# Minibinder mutations at a cyclic nucleotide-binding domain

A phenylalanine on one of the target's strands offers a binder both a backbone to pair with and a ring to pack against. The target is a cyclic nucleotide-binding domain-containing protein from Flavobacteriaceae, possibly a single domain of it, and the binder has 89 residues. All structures and binding effects here are computed, not measured.

Target sequence: MKNSIAERVYDFLKNYPPFNLLTSKKILKIASQVSIIYLEKGKAIYHQNDTNHKQFYIVRNGGISLYKNSKDQKSLIDICDGGDIFGLRPLISKENYLLNALYWF

Starting binder: SILEKIEYQLDNPDAADEDGGLVFAFQESFFSPQQLKIGRYILKVDPEITDPQHLADIRMIQERVENGEDLEEVLEEYKKAYLARKAAQ

The predicted pose of the binder on its target:
Amino acid sequence: MKNSIAERVYDFLKNYPPFNLLTSKKILKIASQVSIIYLEKGKAIYHQNDTNHKQFYIVRNGGISLYKNSKDQKSLIDICDGGDIFGLRPLISKENYLLNALYWF
Amino acid sequence: SILEKIEYQLDNPDAADEDGGLVFAFQESFFSPQQLKIGRYILKVDPEITDPQHLADIRMIQERVENGEDLEEVLEEYKKAYLARKAAQ
Repeated sequence: MKNSIAERVYDFLKNYPPFNLLTSKKILKIASQVSIIYLEKGKAIYHQNDTNHKQFYIVRNGGISLYKNSKDQKSLIDICDGGDIFGLRPLISKENYLLNALYWF
Repeated sequence: SILEKIEYQLDNPDAADEDGGLVFAFQESFFSPQQLKIGRYILKVDPEITDPQHLADIRMIQERVENGEDLEEVLEEYKKAYLARKAAQ
């Protein structure tokens, strides 16, 4: 039998901050409650100035471009690939998103 | 099907295809504000989690803060210790 989806998510998370600050029991519970999002190329998780979603995100497959629009310019700030966290700073600062997060790969 | 694609990509992290890929979403309520701050700080200091002291440092930070020490001070001490170890390599 294959492991449950929750068990596979747990295996991915157990060595990564902030999850490795928690007990294995707590990590498994979080894994059982995780939202798994399939994003098509060109789709965004959030846009600059949106109210934060009270969530942070981890890339499992492919990549997310984090970029900012200023006047008529786009500025690429970061690229997140497998295992990278994004959207965490807005939760800590309790601010709207400063960047657009677009699925690129 | 989308379920088959999701299941395949969960097992194969490099398997994002021409059409798209997976992102996990985690509610902030799963963590305390303190835990989010510690996690983000550690990821900024050692983003690839390469330092063999990683787990010991996490336990030390959590204990000191639980004992009433200032979080930002403890985190700064962690960063200094990390940089000193890295410079000695």

That phenylalanine is target Phe56. The binder's strand, Gly20 to Leu26's starting counterpart Phe26, pairs with target Ser35 to Leu39 on one side and Phe56 to Asn61 on the other. Its first helix meets target Lys2, Arg8 and Tyr38, and its other two helices lie near target Pro17. Each mutant is made from the incumbent, the best design so far.

## F26L

The binder with F26L is predicted to be a comparable hit to the incumbent. On the binder's strand, leucine keeps the backbone hydrogen bond to target Phe56 and most of the ring's hydrophobic neighbours, trading target Leu13 for Gln33. An aromatic side chain seems unnecessary here. The starting design stays.

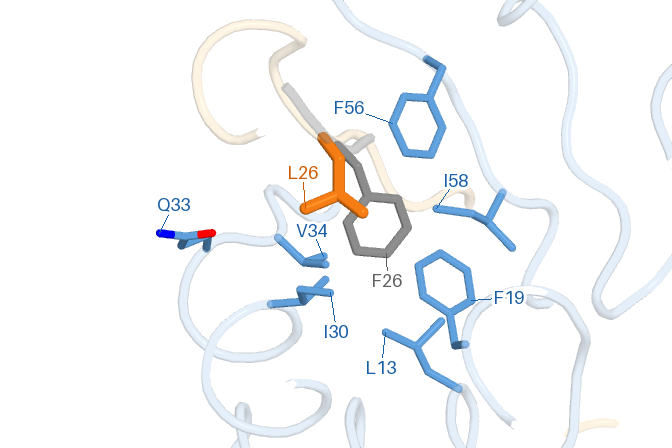
F26L among target Leu13, Gln33 and Phe56, with the old side chain gray, the new one orange and target residues blue. The close-ups each come from a single predicted structure, whose polar contacts are dashed; the text counts only contacts that most of the models share.

## E28L/F30N

The likely effect of E28L/F30N is that binding gets weaker. In the loop after the binder's strand, Leu28 retains glutamate's contacts with target Lys54 and Leu91. Asn30 meets target Gln33, giving up packing against Ile30 and a backbone hydrogen bond to Lys26. Lost hydrophobic cover may be the cost, though neither mutation is isolated. Both are dropped.

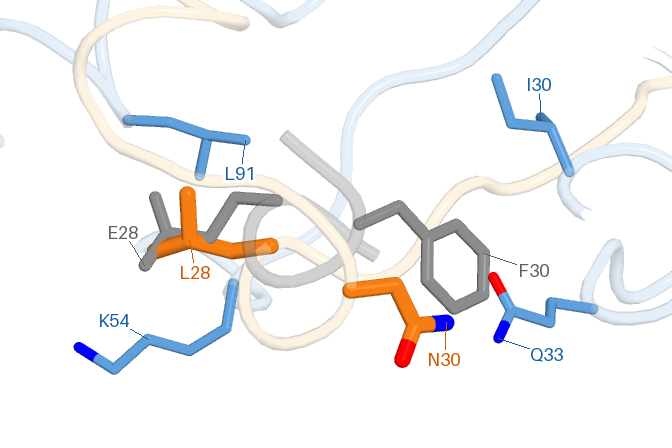
E28L/F30N with target Ile30, Gln33, Lys54 and Leu91.

## H54T

H54T is predicted to render the binder less potent at binding the target. In the third helix, histidine rests against target Pro17 and hydrogen-bonds to Asn20, whereas threonine only grazes target Ile79. It is probably too short to replace those contacts, and is not kept.

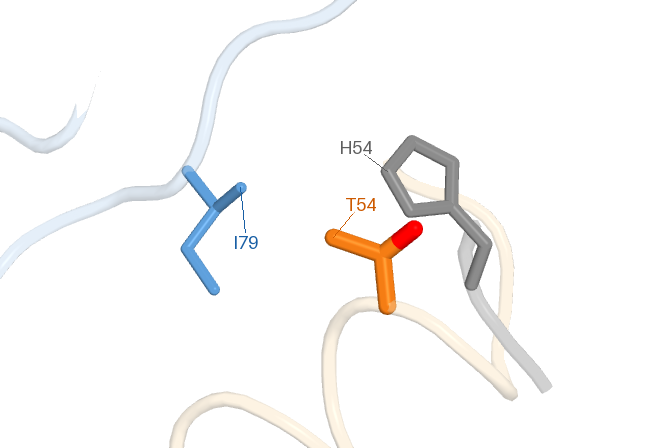
H54T near target Ile79, with the old binder overlaid on the new pose.

## E28H/L43F

Set against the incumbent, the E28H/L43F mutant is judged worse in predicted binding. Binder loop residue 28 loses its backbone pairing and packing with target Lys54. In the second helix, Phe43 keeps target Pro17 but loses Ile85. Either loss could matter, and the pair is set aside.

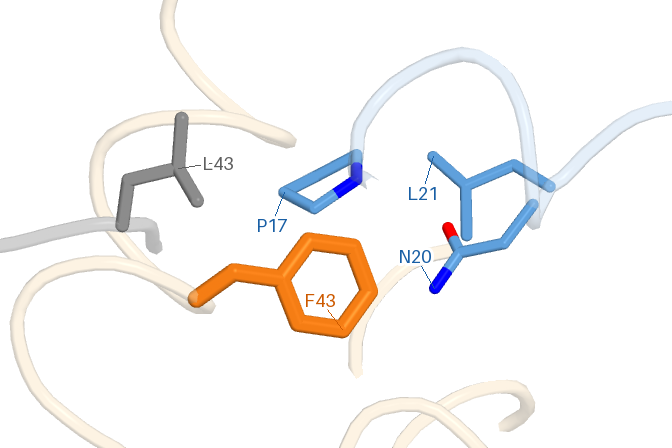
L43F beside target Pro17, Asn20 and Leu21, with the old binder overlaid on the new pose.

## E7D/F26L

Predicted affinity increases greatly following E7D/F26L, which becomes the incumbent. In the first helix, Asp7 keeps the salt bridges to target Lys2 and Arg8, adding packing against Lys2 and a backbone hydrogen bond to Arg8. Binder Leu26 lies against target Ile30, Gln33, Val34 and Phe56.

Because F26L alone changes little, the gain points to E7D, by itself or in concert with the leucine. The shorter acid may draw the helix closer to the target's basic patch.

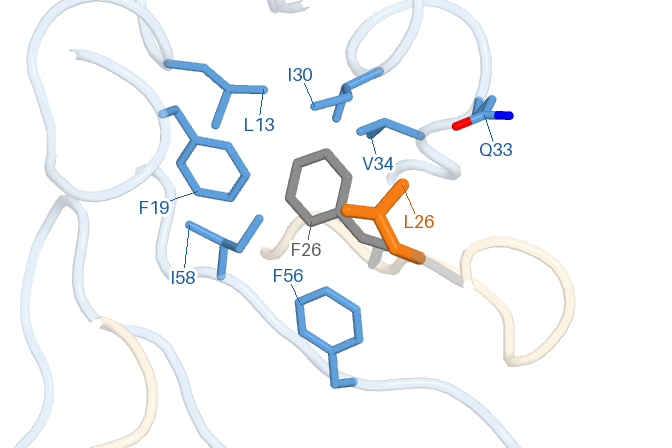
F26L surrounded by target Ile30, Gln33, Val34 and Phe56.

## L22P/A25R

The L22P/A25R mutant shows sharply reduced predicted binding. On the binder's strand, Pro22 loses leucine's packing with target Ile36 and backbone pairing with Asn61. Arg25 keeps alanine's contacts and adds a hydrogen bond to target Ser35. Proline lacks the backbone NH used in strand pairing, making it the likelier cause, although it is not tested alone. Neither is retained.

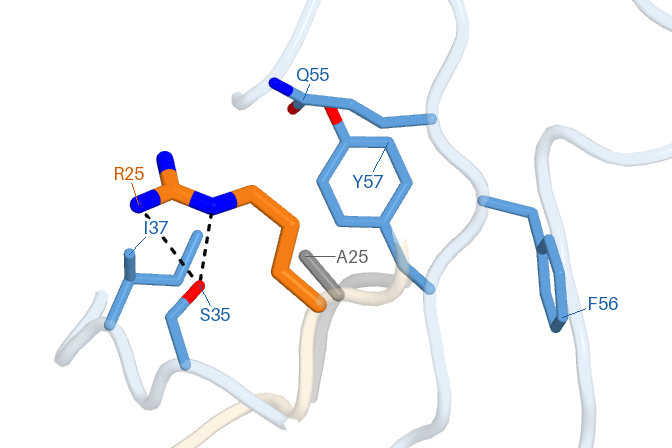
A25R with target Ser35, Gln55 and Tyr57.

## P52Q

The binder with P52Q is predicted to be a stronger hit and becomes the incumbent. Near the start of the third helix, proline only brushes target Pro18 and Ile85. Glutamine packs against target Pro17 and Ile85 and hydrogen-bonds to their backbones and that of Gly83. The benefit could come from these contacts or from lifting proline's constraint on the binder's backbone.

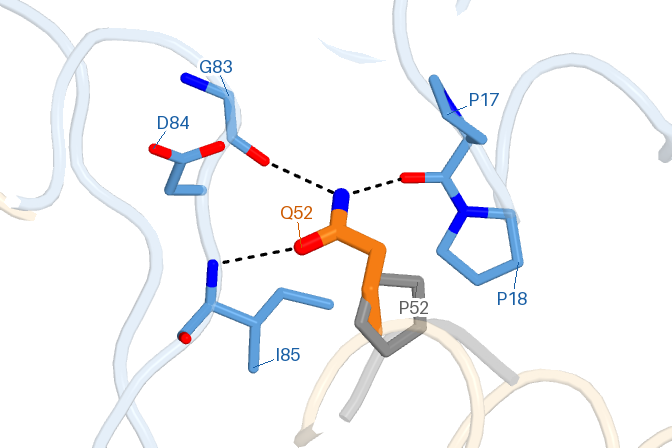
P52Q with target Pro17, Gly83 and Ile85.

## L55M

With L55M, binding is likely to get neither stronger nor weaker. This third-helix position still touches target Pro18, Phe56 and Ile85, and exchanges Phe19 for Leu88. A flexible hydrophobic chain apparently suits the patch about as well as leucine, which stays.

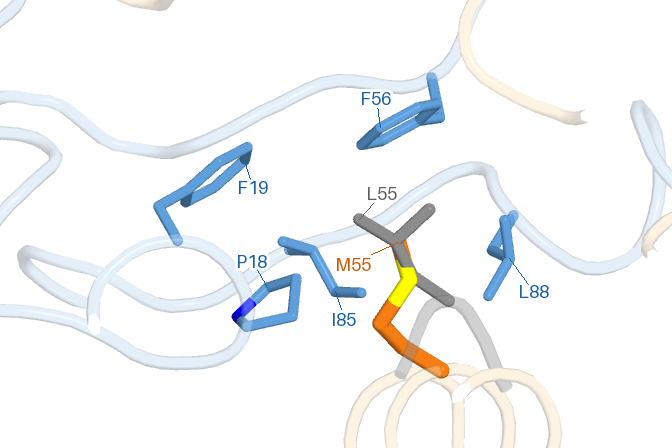
L55M among target Pro18, Phe19, Phe56, Ile85 and Leu88.

## L43I/E48Q

L43I/E48Q is expected to make the binder far less potent at binding. In the current incumbent, binder Leu43 has different partners from the start, target Arg89 and Ile92; isoleucine meets Ile85 instead. Binder loop residue 48 loses its charge and a faint contact with target Arg89. Branching near the helix backbone or lost electrostatic attraction could be responsible. Both mutations are dropped.

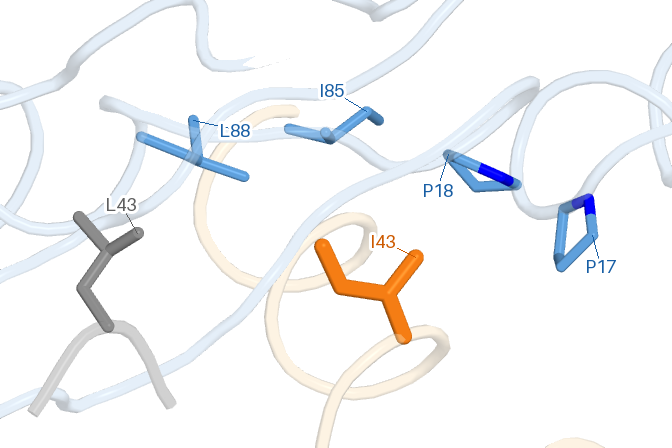
L43I near target Pro17, Ile85 and Leu88, with the old binder overlaid on the new pose.

## I6V/F31Q

The modelled binding of I6V/F31Q is judged far worse than the incumbent's. First-helix Ile6 packs against target Ile36 and Tyr38, which valine scarcely reaches. Binder loop residue Phe31 covers target Phe56, Leu88, Leu91 and Ile92, while glutamine merely skims Leu88. Two hydrophobic contacts shrink at once, so their shares of the loss are unknown. The incumbent stands.

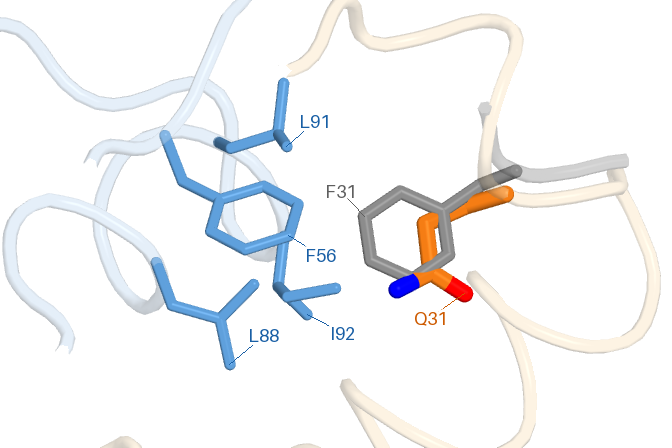
F31Q with target Phe56, Leu88, Leu91 and Ile92.

## D51A

Predicted affinity is maintained following D51A. In the third helix, aspartate hydrogen-bonds to the backbone of target Gly87, Leu88 and Arg89. Alanine forfeits those bonds but still packs against target Ile85 and Leu88. The bonds may do little more than repay the cost of taking a charge out of water. Asp51 stays.

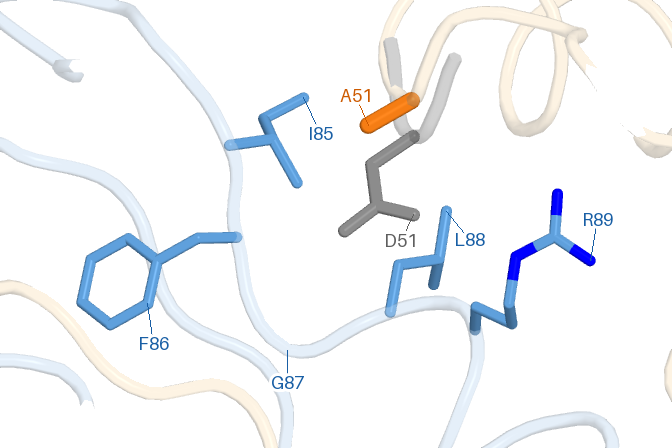
D51A beside target Ile85, Gly87, Leu88 and Arg89.

## L26H/L43V

The L26H/L43V mutant shows greatly reduced computed binding. On the strand, His26 keeps leucine's contacts and adds a hydrogen bond to target Gln33, but puts a polar ring among mostly hydrophobic neighbours. Second-helix Val43 lets go of target Arg89 and Ile92 and finds no lasting replacement. Either change could explain the drop, and neither is kept.

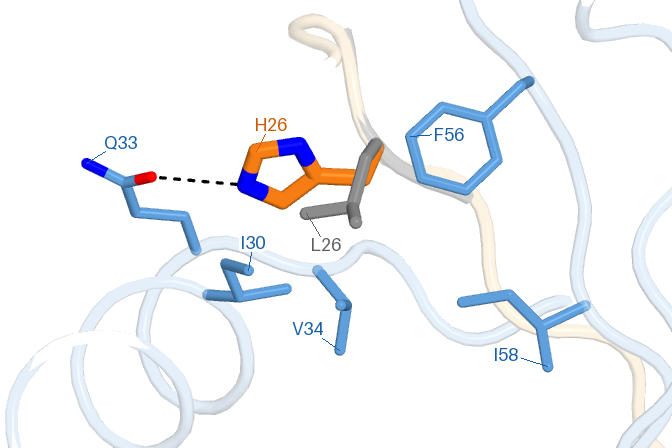
L26H among target Ile30, Gln33, Val34 and Phe56.

## I2V

The binder with I2V is a comparable hit in the predictions. Both side chains lean on target Tyr38 from the start of the first helix, so the extra carbon of isoleucine appears dispensable. The incumbent is unchanged.

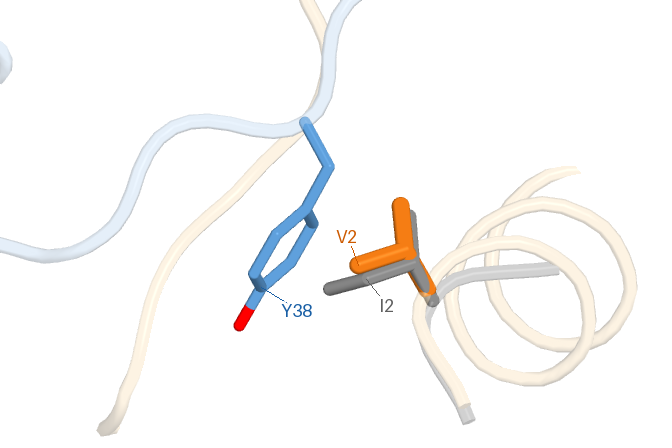
I2V against target Tyr38.

## P13K

P13K probably leaves predicted binding neither stronger nor weaker. In the loop before the binder's strand, proline makes a backbone hydrogen bond to target Arg60, while lysine has only glancing contact with Arg60 and Asn61. That bond seems to contribute little. Pro13 remains.

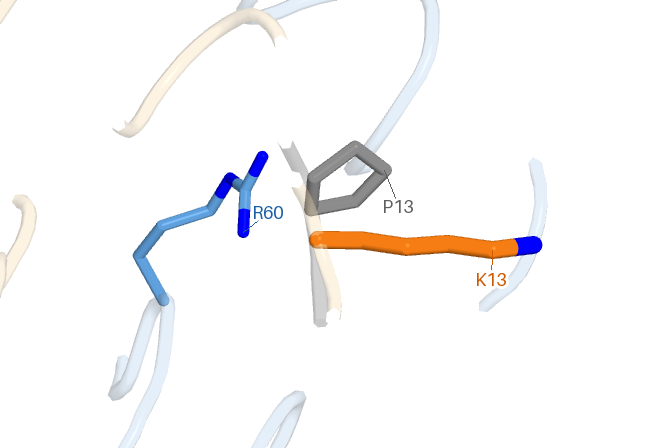
P13K near target Arg60.

## Q52L

Q52L is predicted to render the binder neither more nor less potent at binding. Leucine loses glutamine's hydrogen bonds to the target backbone and hardly contacts target Pro17 and Ile85. This suggests that the earlier gain at this third-helix position owes more to removing proline than to glutamine's particular bonds. Gln52 is retained.

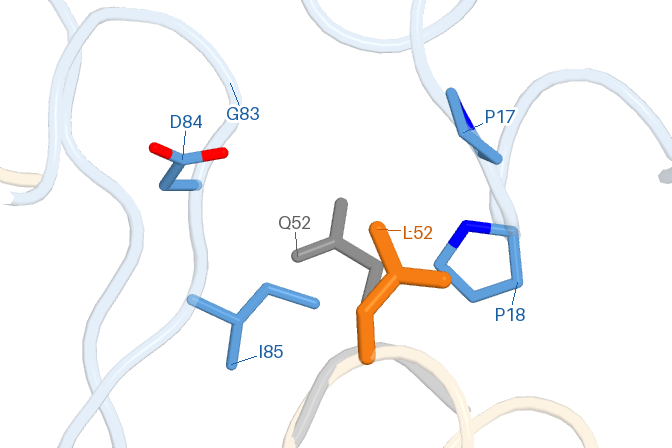
Q52L with target Pro17, Gly83 and Ile85.

## D11S/L55Q

Compared with the incumbent, D11S/L55Q is judged worse in computed binding. First-helix Ser11 replaces salt bridges to target Lys2 and Arg8 with a hydrogen bond to Arg8. Binder Gln55 loses target Phe19 and Phe56, though it gains Leu88. Weaker charge pairing and a polar group on a hydrophobic patch are both plausible costs. The pair is dropped.

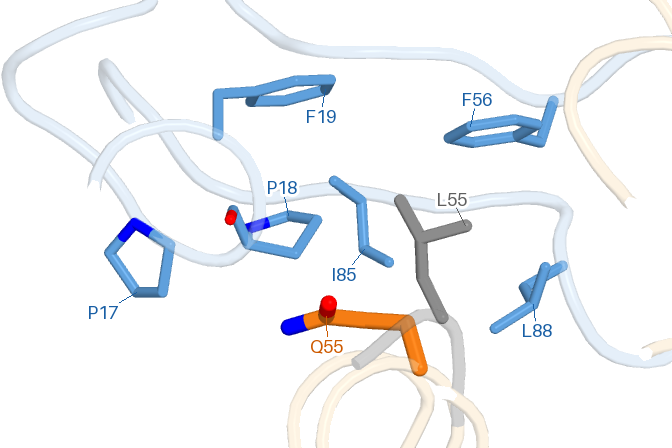
L55Q among target Pro18, Phe19, Phe56, Ile85 and Leu88.

## Q9G

Expected affinity holds steady following Q9G. This first-helix position loses its side-chain hydrogen bond to target Asn61, but glycine makes backbone hydrogen bonds to both Arg60 and Asn61, which may compensate. Gln9 stays.

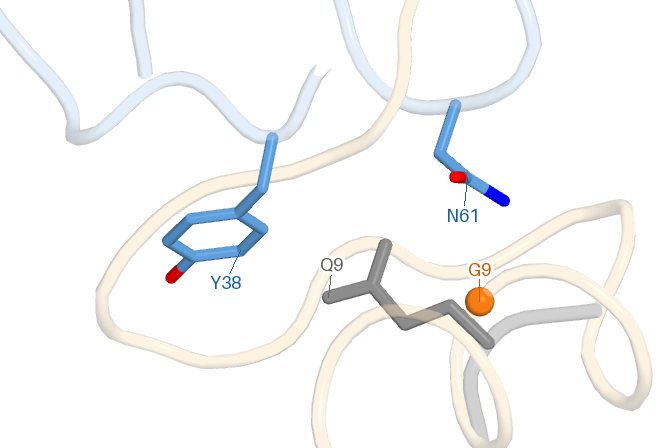
Q9G with target Tyr38 and Asn61.

## P13E/L55F

The P13E/L55F mutant shows essentially unchanged predicted binding. Binder loop residue Glu13 gains packing with target Phe12 and Tyr16 and a hydrogen bond to Tyr16. Third-helix Phe55 keeps all of leucine's partners, consistent with a patch that accepts various hydrophobic shapes. The contacts do not explain why the additions bring no gain. Neither mutation is adopted.

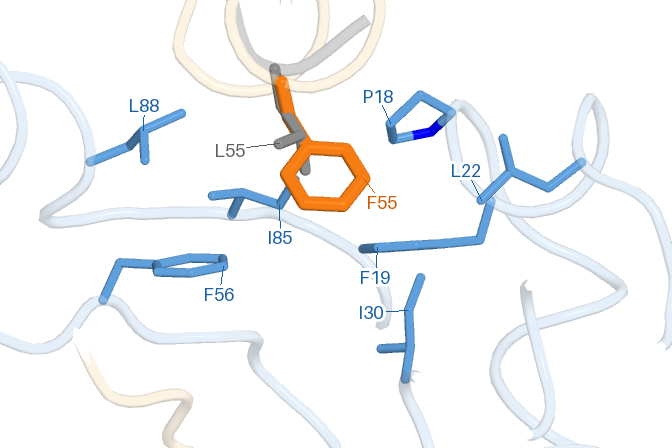
L55F among target Pro18, Phe19, Phe56 and Ile85.

## I2M/E18Q

The binder with I2M/E18Q is modelled as a comparable hit to the incumbent. First-helix Met2 still rests on target Tyr38, while binder loop residue 18 loses its backbone hydrogen bond to target Lys41. Both positions appear tolerant, and the incumbent stays.

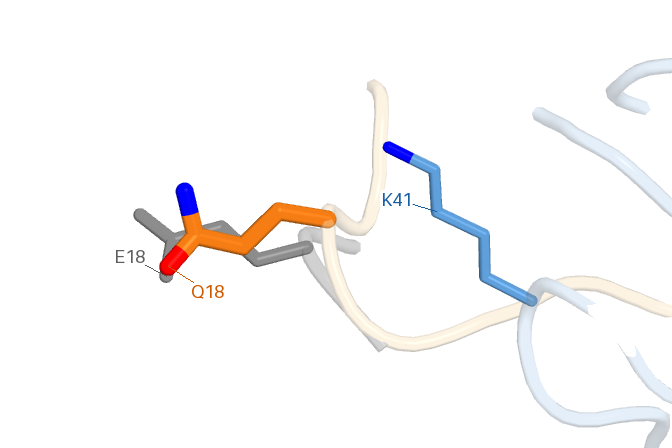
E18Q near target Lys41.

## E7D/F26L/P52Q

The best design overall carries E7D/F26L/P52Q. It is predicted to bind far better than the start, with a confidently modelled interface.

Final binder: SILEKIDYQLDNPDAADEDGGLVFALQESFFSPQQLKIGRYILKVDPEITDQQHLADIRMIQERVENGEDLEEVLEEYKKAYLARKAAQ

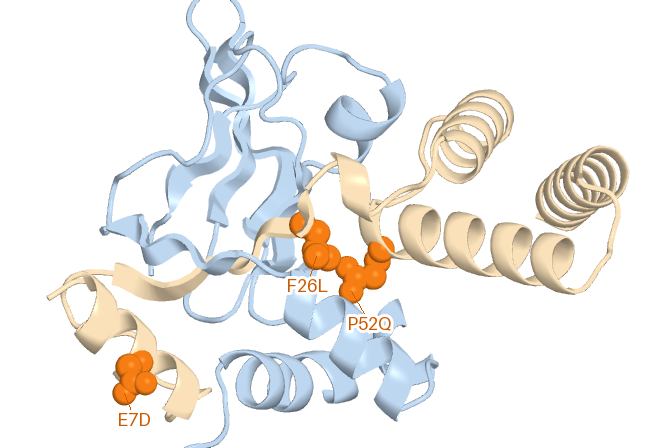
The final complex, with the target pale blue, the binder pale orange and the side chains changed by E7D/F26L/P52Q as orange spheres.

The predictions favor a binder strand that pairs with the target on both sides, with Leu22, Val23 and Phe24 supplying hydrophobic packing and leucine or phenylalanine at position 26. Opposite target Lys2 and Arg8, they favor acids at binder positions 7 and 11, especially aspartate at 7 alongside Leu26.

Across the surface from target Phe56 to Ile92, they favor substantial hydrophobic side chains on the binder: Phe30, Phe31, Leu43, and leucine, methionine or phenylalanine at 55. Binder Ile6 plays a similar part against target Ile36 and Tyr38. Glutamine or leucine serves at binder position 52, and histidine is preferred to threonine at 54, while positions 2, 9, 13, 18 and 51 tolerate the changes tried.

The predictions argue against proline at binder positions 22 and 52, polar residues at the hydrophobic positions, and replacing Glu28 or Leu43. Except at position 52, these cautions rest on paired mutations, so the individual contributions remain inferred.